Interviewer: The target is bacterial dihydroneopterin aldolase: MIKESRISIFVKSMRVNIRIGLHDFEKVAPQPVDVSVELFVGADYLKRVQAGGDVVDYAQIHDAVLAWEERDHVELIEAYLEELLGLGFGFQDVIAVRASISKPDIFEKAQGAGVEVFMRRADWF

The starting nanobody, numbered sequentially along its chain, is: EVQLVESGGGLVQTGDSLRLSCAASGSTDNISVVAWFRQAPGKQRELVARVFRETQIYYADFAKVRFTISRDTAKQTVYLQMSSLRPEDTAVYYCAVRKNLLAYWGQGTQVTVSS

Computed backbone of the complex, before any changes:
Amino acid sequence: MIKESRISIFVKSMRVNIRIGLHDFEKVAPQPVDVSVELFVGADYLKRVQAGGDVVDYAQIHDAVLAWEERDHVELIEAYLEELLGLGFGFQDVIAVRASISKPDIFEKAQGAGVEVFMRRADWF
Amino acid sequence: EVQLVESGGGLVQTGDSLRLSCAASGSTDNISVVAWFRQAPGKQRELVARVFRETQIYYADFAKVRFTISRDTAKQTVYLQMSSLRPEDTAVYYCAVRKNLLAYWGQGTQVTVSS
């Protein structure tokens, strides 16, 4: 089995406190979430950057997620995941995005629960 | 839930212009993507144009010069302005939106371009 070499740019396990969730007890106060974003780029990415092309800048992901701490309540994790997908696909070199948001404190006996998406650019409209 | 209703289709002649409208209703907050697709008889549905958050606009190659997508967020309406129409543009045109990772589709409006 032959697999292609891959390059990704990422922010992993970024902890922020945000107002999120469907349940009434979640709507009272912010809760911690762990946010991970992985931006996959094509094989020619490094050549394009060396030739003066745009860098896929993980600081833009970091800053966008940090800003969530100032927002009003959002019920669904999927709304934030869609935002991350759109931000990632705003970089022309990105061919796929993996993003996840996990609530580490929602269940006492679980390390966390949440939603993860892997989206190819071909499936993103 | 989001409901989409297209309008503005019809029979036109080669060279004509036509403006399609797509009215969005229901829970329309947090719509992140608006798009137009088309499907000609016997062919697969294909993307015509899309807008992400009013900042990223993509057009298929056949549409780049002749078609313009726009969005009026206050009216919750998406438009496709089509000019210099050709018989190859004959298709059912669908509007689509994405909200919270879910795609919602209209029922389509027929555009027929005669020679």
């Amino acid at each position: 089995m032959i697999k292609e070499s891959r390059i990704s740019i990422f922010v992993k396990s970024m902890r922020v406190n945000i107002r999120i969730g469907l349940h009434d007890f979640e709507k009272v106060a912010p809760q911690p979430v762990d946010v991970s974003v992985e931006l996959f780029v094509g094989a020619d990415y490094l050549k394009r950057v060396q030739a003066g092309g745009d860098v896929v800048d993980y600081a833009q992901i970091h800053d966008a997620v940090l800003a969530w701490e100032e927002r009003d309540h959002v019920e669904l994790i999927e709304a934030y995941l869609e935002e991350l997908l759109g931000l990632g696909f705003g970089f022309q070199d990105v061919i796929a995005v993996r993003a996840s948001i996990s609530k580490p404190d929602i269940f006492e006996k679980a390390q966390g629960a949440g939603v993860e998406v892997f989206m190819r650019r071909a499936d993103w409209f | 839930e989001v409901q989409l209703v297209e309008s503005g289709g019809g029979l036109v002649q080669t060279g004509d212009s036509l403006r399609l409208s797509c009215a969005a209703s229901g829970s329309t907050d947090n719509i992140s993507v608006v798009a137009w697709f088309r499907q000609a008889p016997g062919k697969q549905r294909e993307l015509v144009a899309r807008v992400f958050r009013e900042t990223q606009i993509y057009y298929a190659d056949f549409a780049k010069v002749r078609f313009t997508i726009s969005r009026d967020t206050a009216k919750q309406t998406v438009y496709l302005q089509m000019s210099s129409l050709r018989p190859e543009d004959t298709a059912v045109y669908y509007c689509a939106v994405r909200k919270n990772l879910l795609a919602y589709w209209g029922q389509g409006t027929q555009v027929t371009v005669s020679s």

Designer: All structures and binding outcomes here are computed predictions, not measurements.

Interviewer: The first design makes A35Y, R53N and N100F in the binder. Ala35 rests on target Phe125, Arg53 forms a salt bridge with target Glu83, and Asn100's backbone hydrogen-bonds to target Glu82. Is that a gain, a loss or neutral for binding?

Designer: A large predicted loss, so the starting nanobody remains the reference, our best design so far. No reliable bound arrangement emerges. Tyrosine may crowd target Phe125, but the three effects cannot be separated.

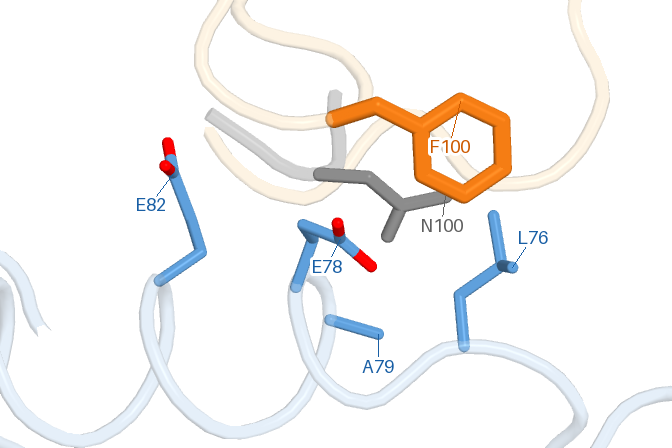
Binder substitution N100F is shown near target Leu76, Glu78, Ala79 and Glu82, with the old side chain gray, the new one orange and target residues blue. Dashes in these pictures mark polar contacts in a single prediction; some don't hold up in repeat predictions, and the text doesn't count them.

Interviewer: Take D29S, R53H and Q56F. Binder Asp29 and Gln56 have no consistent target contact, while Arg53 has that salt bridge. In which direction do these push binding?

Designer: Upward in the prediction, and this becomes the reference. His53 lies against target Glu83 without the salt bridge, and Ser29 and Phe56 find no steady partner. Binder Arg50 gains contact with target Trp124, while binder Ser32 loses its hydrogen bond to target Glu82. The bridge seems dispensable, though no single substitution can take the credit.

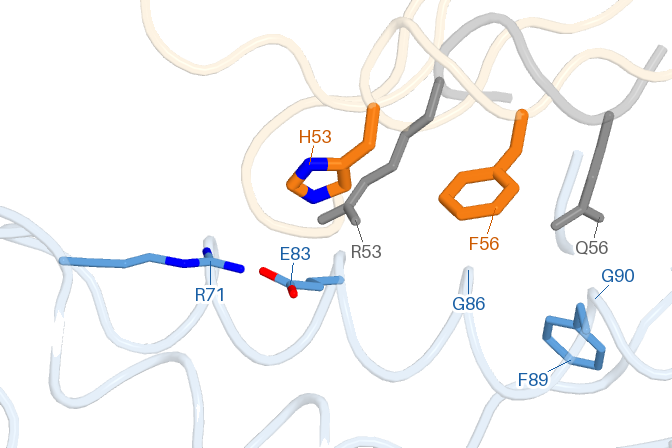
R53H and Q56F are shown with target Arg71, Glu83, Gly86, Phe89 and Gly90.

Interviewer: Binder Ser32 now only grazes target Glu82. Tighter or looser binding after S32A?

Designer: Much tighter, as modelled, and the reference now includes it. Ala32 packs against target Glu82. With its hydrogen bond already gone, serine's hydroxyl probably costs something to bury, whereas a methyl group suits the carbon stretch of the glutamate side chain.

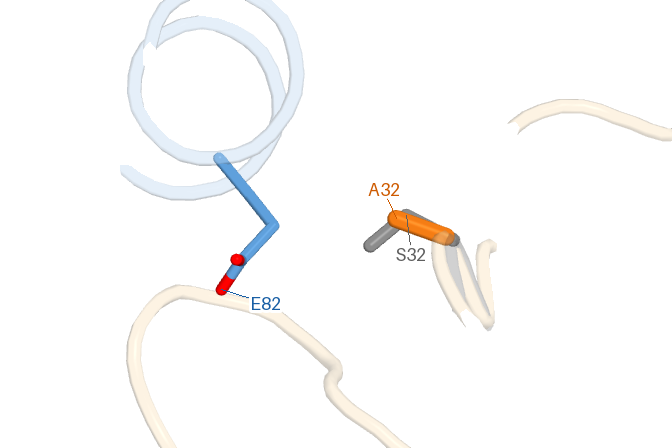
S32A is shown beside target Glu82.

Interviewer: Binder Ala96 sits against target Phe125. How would you label A96R: gain, loss or neutral?

Designer: A large computed loss, so alanine stays. The nanobody has no dependable placement. A long, charged side chain probably cannot fit where a methyl group meets the aromatic ring.

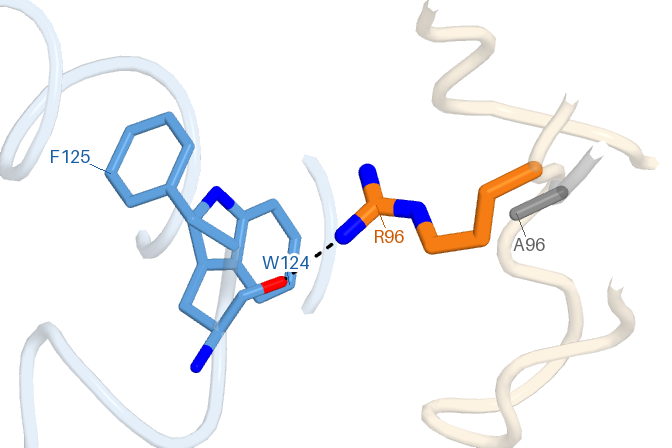
A96R is shown with target Trp124 and Phe125.

Interviewer: Consider F52K, V97L and N100W. Binder Phe52 covers target Glu83, Gly86 and Leu87, and Val97 brushes target Phe125. Asn100 now meets target Glu78 and Ala79, hydrogen-bonding to the latter's backbone. Which way does binding move?

Designer: Sharply downward in the prediction, and the reference holds. The complex is too uncertain to read contacts from. Losing the aromatic cover over the target helix, or the asparagine's hydrogen bond, could each contribute.

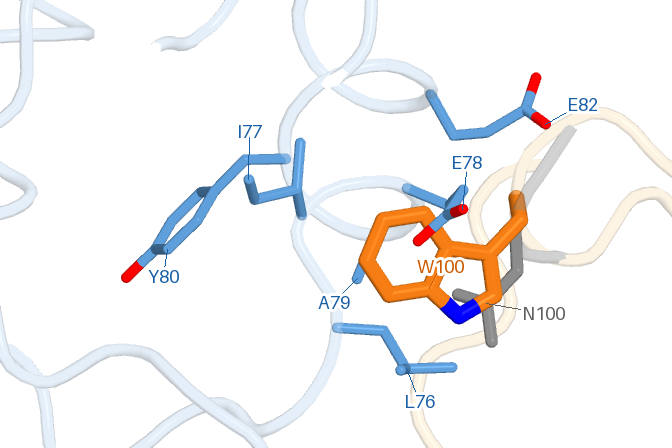
N100W, laid onto the reference pose, is shown with target residues including Glu78, Ala79 and Tyr80.

Interviewer: Binder Arg98 touches target Glu82, Trp124 and Phe125, forming a salt bridge with the glutamate. Tighter or looser after R98K?

Designer: Far looser, by prediction, so arginine is kept. No convincing complex appears, although the positive charge is preserved. Arginine's reach and flat guanidinium group probably let it engage the acid and both rings in a way lysine cannot.

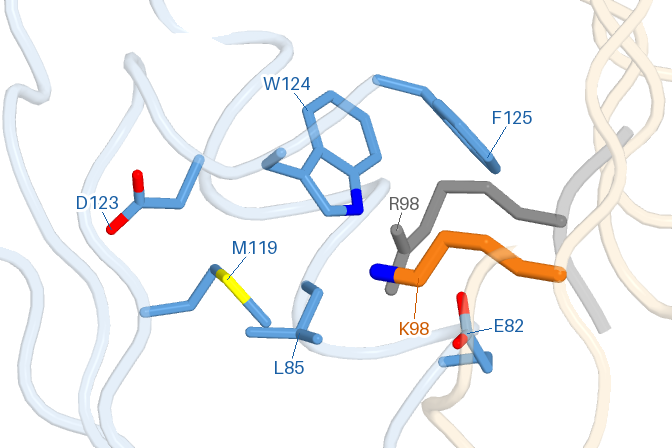
R98K is shown among target residues including Glu82, Trp124 and Phe125.

Interviewer: F52Y alone changes the binder ring lying over target Glu83, Gly86 and Leu87. Gain, loss or neutral?

Designer: A large predicted loss, and Phe52 stays. The binding geometry becomes uncertain. Tyrosine adds only a hydroxyl, which suggests that this patch of helix offers it too little room or no polar partner.

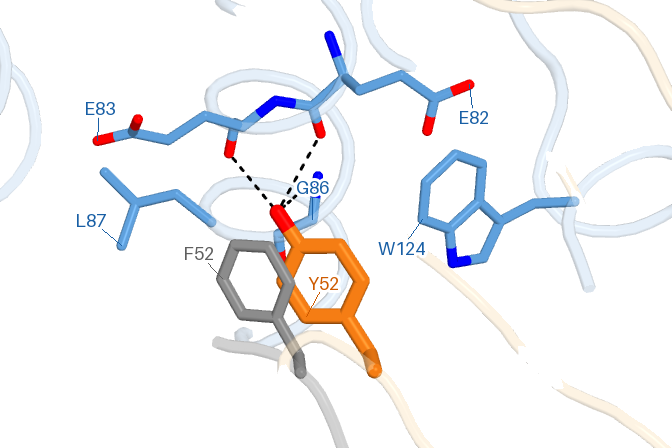
F52Y is shown with target Glu82, Glu83, Gly86, Leu87 and Trp124.

Interviewer: What about V33L, Y58H and A103D? Binder Val33 contacts target Trp124 and Phe125, Tyr58 has no steady partner, and Ala103 meets target Phe125. Where do they push binding?

Designer: Far downward, as computed, leaving the reference unchanged. There is no trustworthy pose to inspect. Aspartate would put a negative charge against a hydrophobic ring, and leucine may fit poorly, but neither is tested alone.

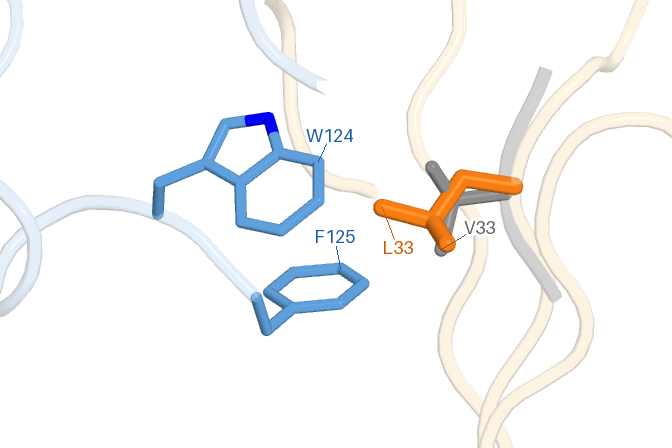
V33L, laid onto the reference pose, is shown with target Trp124 and Phe125.

Interviewer: Another design combines F52W, H53N and L101I. Binder Phe52 and His53 share target Glu83. Leu101 nestles among target Glu78, Leu81, Glu82 and Val117, its backbone hydrogen-bonded to Glu82. Tighter or looser?

Designer: Much looser is the prediction, and none is kept. The nanobody cannot be placed with confidence. Tryptophan may be too large, or isoleucine's branch near the backbone may spoil the fit that leucine achieves.

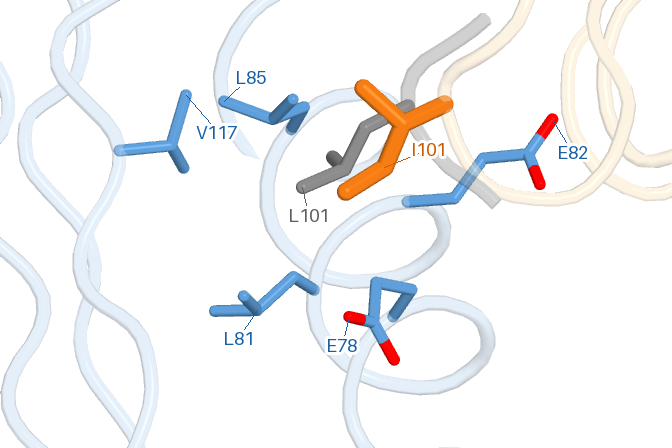
L101I is shown with target Glu78, Leu81, Glu82, Leu85 and Val117.

Interviewer: Now R50D, V97I and A103Y. Binder Arg50 lies against target Trp124 and Phe125, and that phenylalanine also meets binder Ala103 and, faintly, Val97. Gain, loss or neutral?

Designer: A heavy predicted loss, so the reference stands. No clear binding mode emerges. Aspartate shortens the side chain at position 50 and reverses its charge, while tyrosine may overfill the space beside target Phe125.

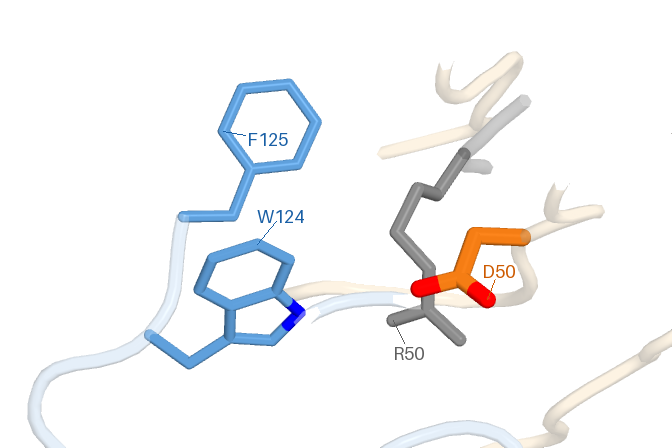
R50D is shown beside target Trp124 and Phe125.

Interviewer: With A96N, V97T and L102Y, the binder changes Ala96, which rests on target Phe125, and Val97 and Leu102, which only skim target Phe125 and Glu82 respectively. In which direction does binding go?

Designer: Steeply downward, as modelled, and the design is dropped. Its contacts cannot be assigned reliably. More polar side chains near target Phe125 are a plausible cause, though the tyrosine may also matter.

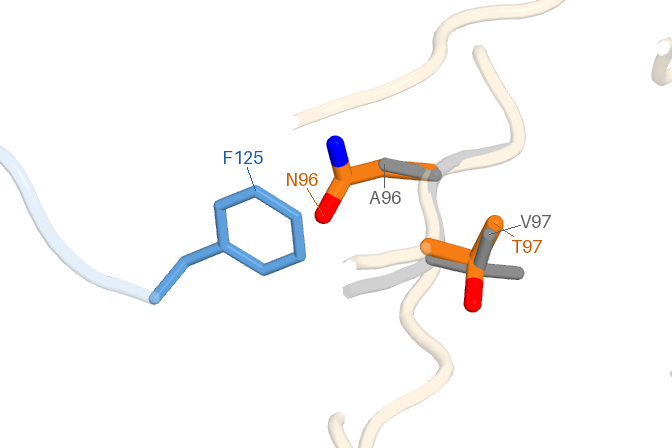
A96N and V97T, laid onto the reference pose, are shown with target Phe125.

Interviewer: Take F52H, A96I and L101F. Binder Phe52 covers the target helix around Gly86, Ala96 meets target Phe125, and Leu101 reaches target Leu81 and Val117. Tighter or looser?

Designer: Predicted to be far looser, so the reference stays. The nanobody shifts. His52 touches target Glu82 and Glu83, while Ile96 and Phe101 keep their predecessors' packing partners, without the backbone hydrogen bond at 101. Binder Val33, Arg50 and His53 gain helix contacts, but Val33 leaves target Trp124 and Phe125, and binder Ala35 also loses Phe125. Added bulk may be levering the surfaces out of alignment.

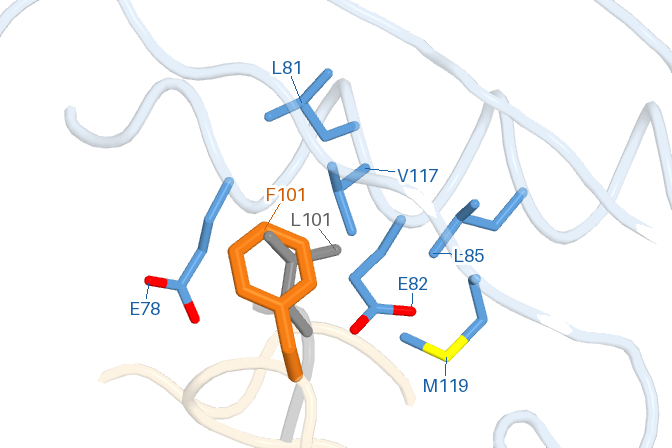
L101F is shown among target residues including Leu81, Leu85, Val117 and Met119.

Interviewer: How would you label A32I, V33A and A103T? Binder Ala32 meets target Glu82, Val33 meets target Trp124 and Phe125, and Ala103 touches that same phenylalanine.

Designer: As a large computed loss, with nothing carried forward. The bound position is unresolved. Enlarging the alanines could cause crowding, while trimming the valine could leave a gap.

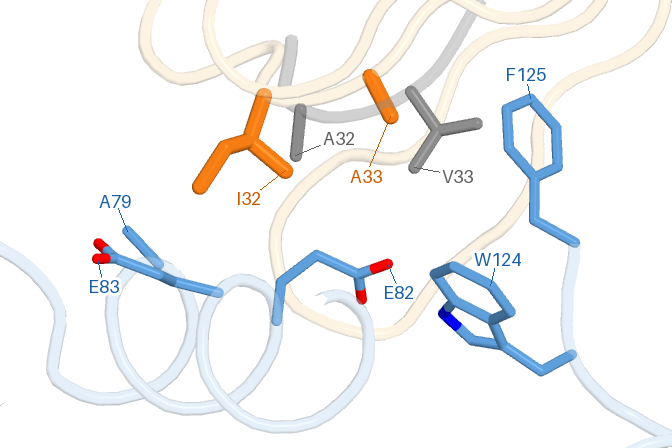
A32I and V33A are shown with target Ala79, Glu82, Glu83, Trp124 and Phe125.

Interviewer: V33I, R98K and L101V change binder Val33 and Arg98, both against target Trp124 and Phe125, and Leu101, against target Leu81 and its neighbours. Which way do they push binding?

Designer: Strongly downward in the prediction, and the reference is retained. No credible pose results. R98K is already damaging alone and may suffice here, so this says little about the other two.

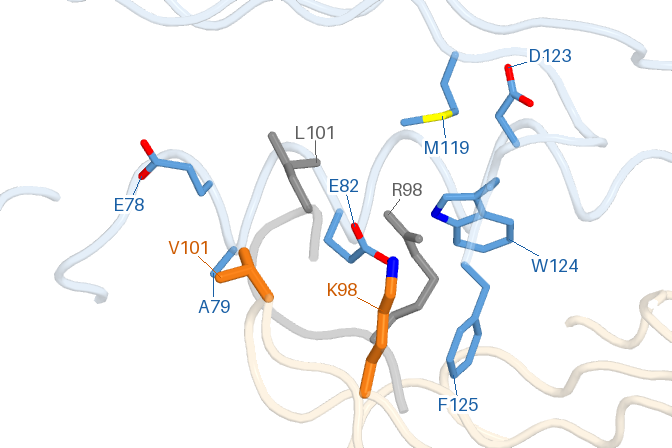
R98K and L101V are shown with target residues including Glu78, Glu82, Trp124 and Phe125.

Interviewer: Consider R50V, H53K and N100F. Binder Arg50 contacts target Trp124 and Phe125, His53 touches target Glu83, and Asn100 hydrogen-bonds to target Ala79's backbone. Tighter or looser?

Designer: Much looser, as computed, so these are set aside. Val50 hardly reaches the two rings. Lys53 forms a salt bridge with target Glu83 but sits near the like charge of target Arg71. Phe100 meets target Leu76, Glu78 and Ala79 without the hydrogen bond.

Elsewhere, binder Tyr58 gains target Gln92, and binder Arg98 hydrogen-bonds to target Trp124's backbone, but binder Leu101 and Ala103 lose target Val117 and Phe125 respectively. The new contacts apparently cannot repay the disturbed packing.

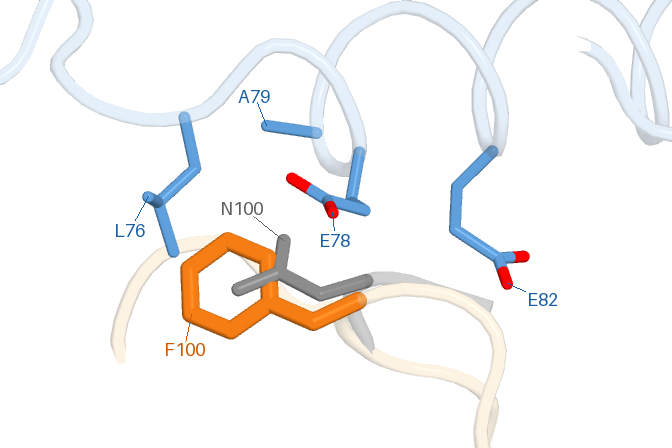
N100F is shown with target Leu76, Glu78, Ala79 and Glu82.

Interviewer: What about N30F, H53G and K99R? Binder Asn30 has no consistent contact, His53 rests on target Glu83, and Lys99 grazes target Glu82. Gain, loss or neutral?

Designer: A predicted gain, making this the reference. Phe30 reaches target Val74 and Ala79, Gly53 has no steady contact, and Arg99 still only brushes target Glu82. The added hydrophobic patch is a likely explanation, though N30F is not tested alone.

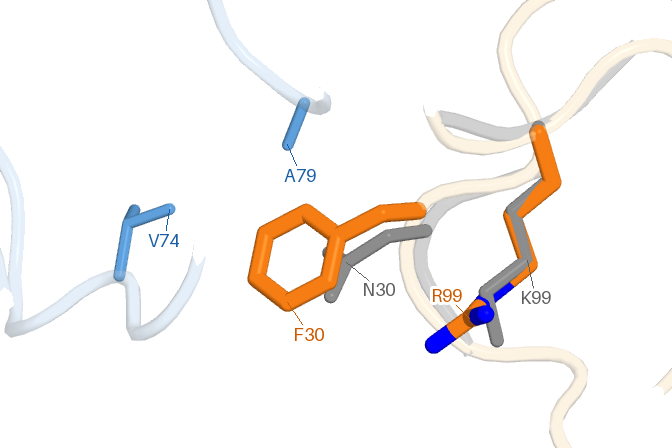
N30F and K99R are shown with target Val74 and Ala79.

Interviewer: Which design is best overall?

Designer: That one, carrying D29S, N30F, S32A, R53G, Q56F and K99R relative to the start. It has a confidently modelled interface and is predicted to bind far better than the starting nanobody: EVQLVESGGGLVQTGDSLRLSCAASGSTSFIAVVAWFRQAPGKQRELVARVFGETFIYYADFAKVRFTISRDTAKQTVYLQMSSLRPEDTAVYYCAVRRNLLAYWGQGTQVTVSS

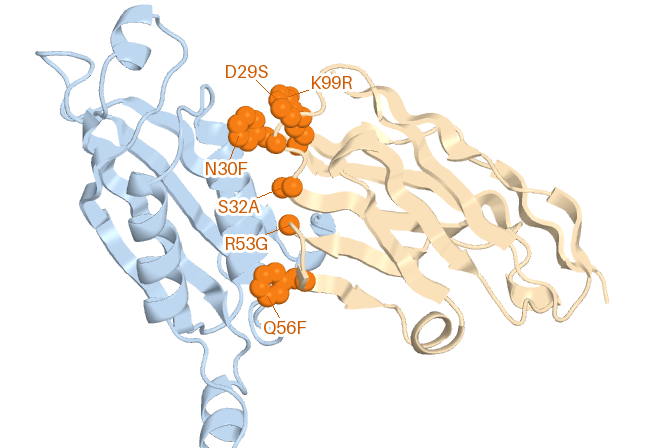
The whole final complex is shown with the target pale blue, the binder pale orange and side chains that differ from the start as orange spheres.

Interviewer: What does this target want from a binder?

Designer: The predictions favor a close enclosure of target Phe125. The binder builds it from small Ala35, Ala96 and Ala103 and aromatic Phe37 and Trp105, together with Val33, Arg50 and Arg98, which also meet target Trp124.

Along the target helix, they favor alanine at binder position 32, arginine at 98 for the salt bridge to target Glu82, and phenylalanine at 52. Single substitutions support those choices. The evidence is less direct for binder Leu101's hydrophobic fit, Asn100's hydrogen bond and Phe30's contact with target Val74 and Ala79. Binder position 53 appears not to need a salt bridge.

They argue against adding bulk or charge at the small positions around target Phe125, and against assuming that similar side chains are interchangeable: even R98K and F52Y each sharply weaken predicted binding.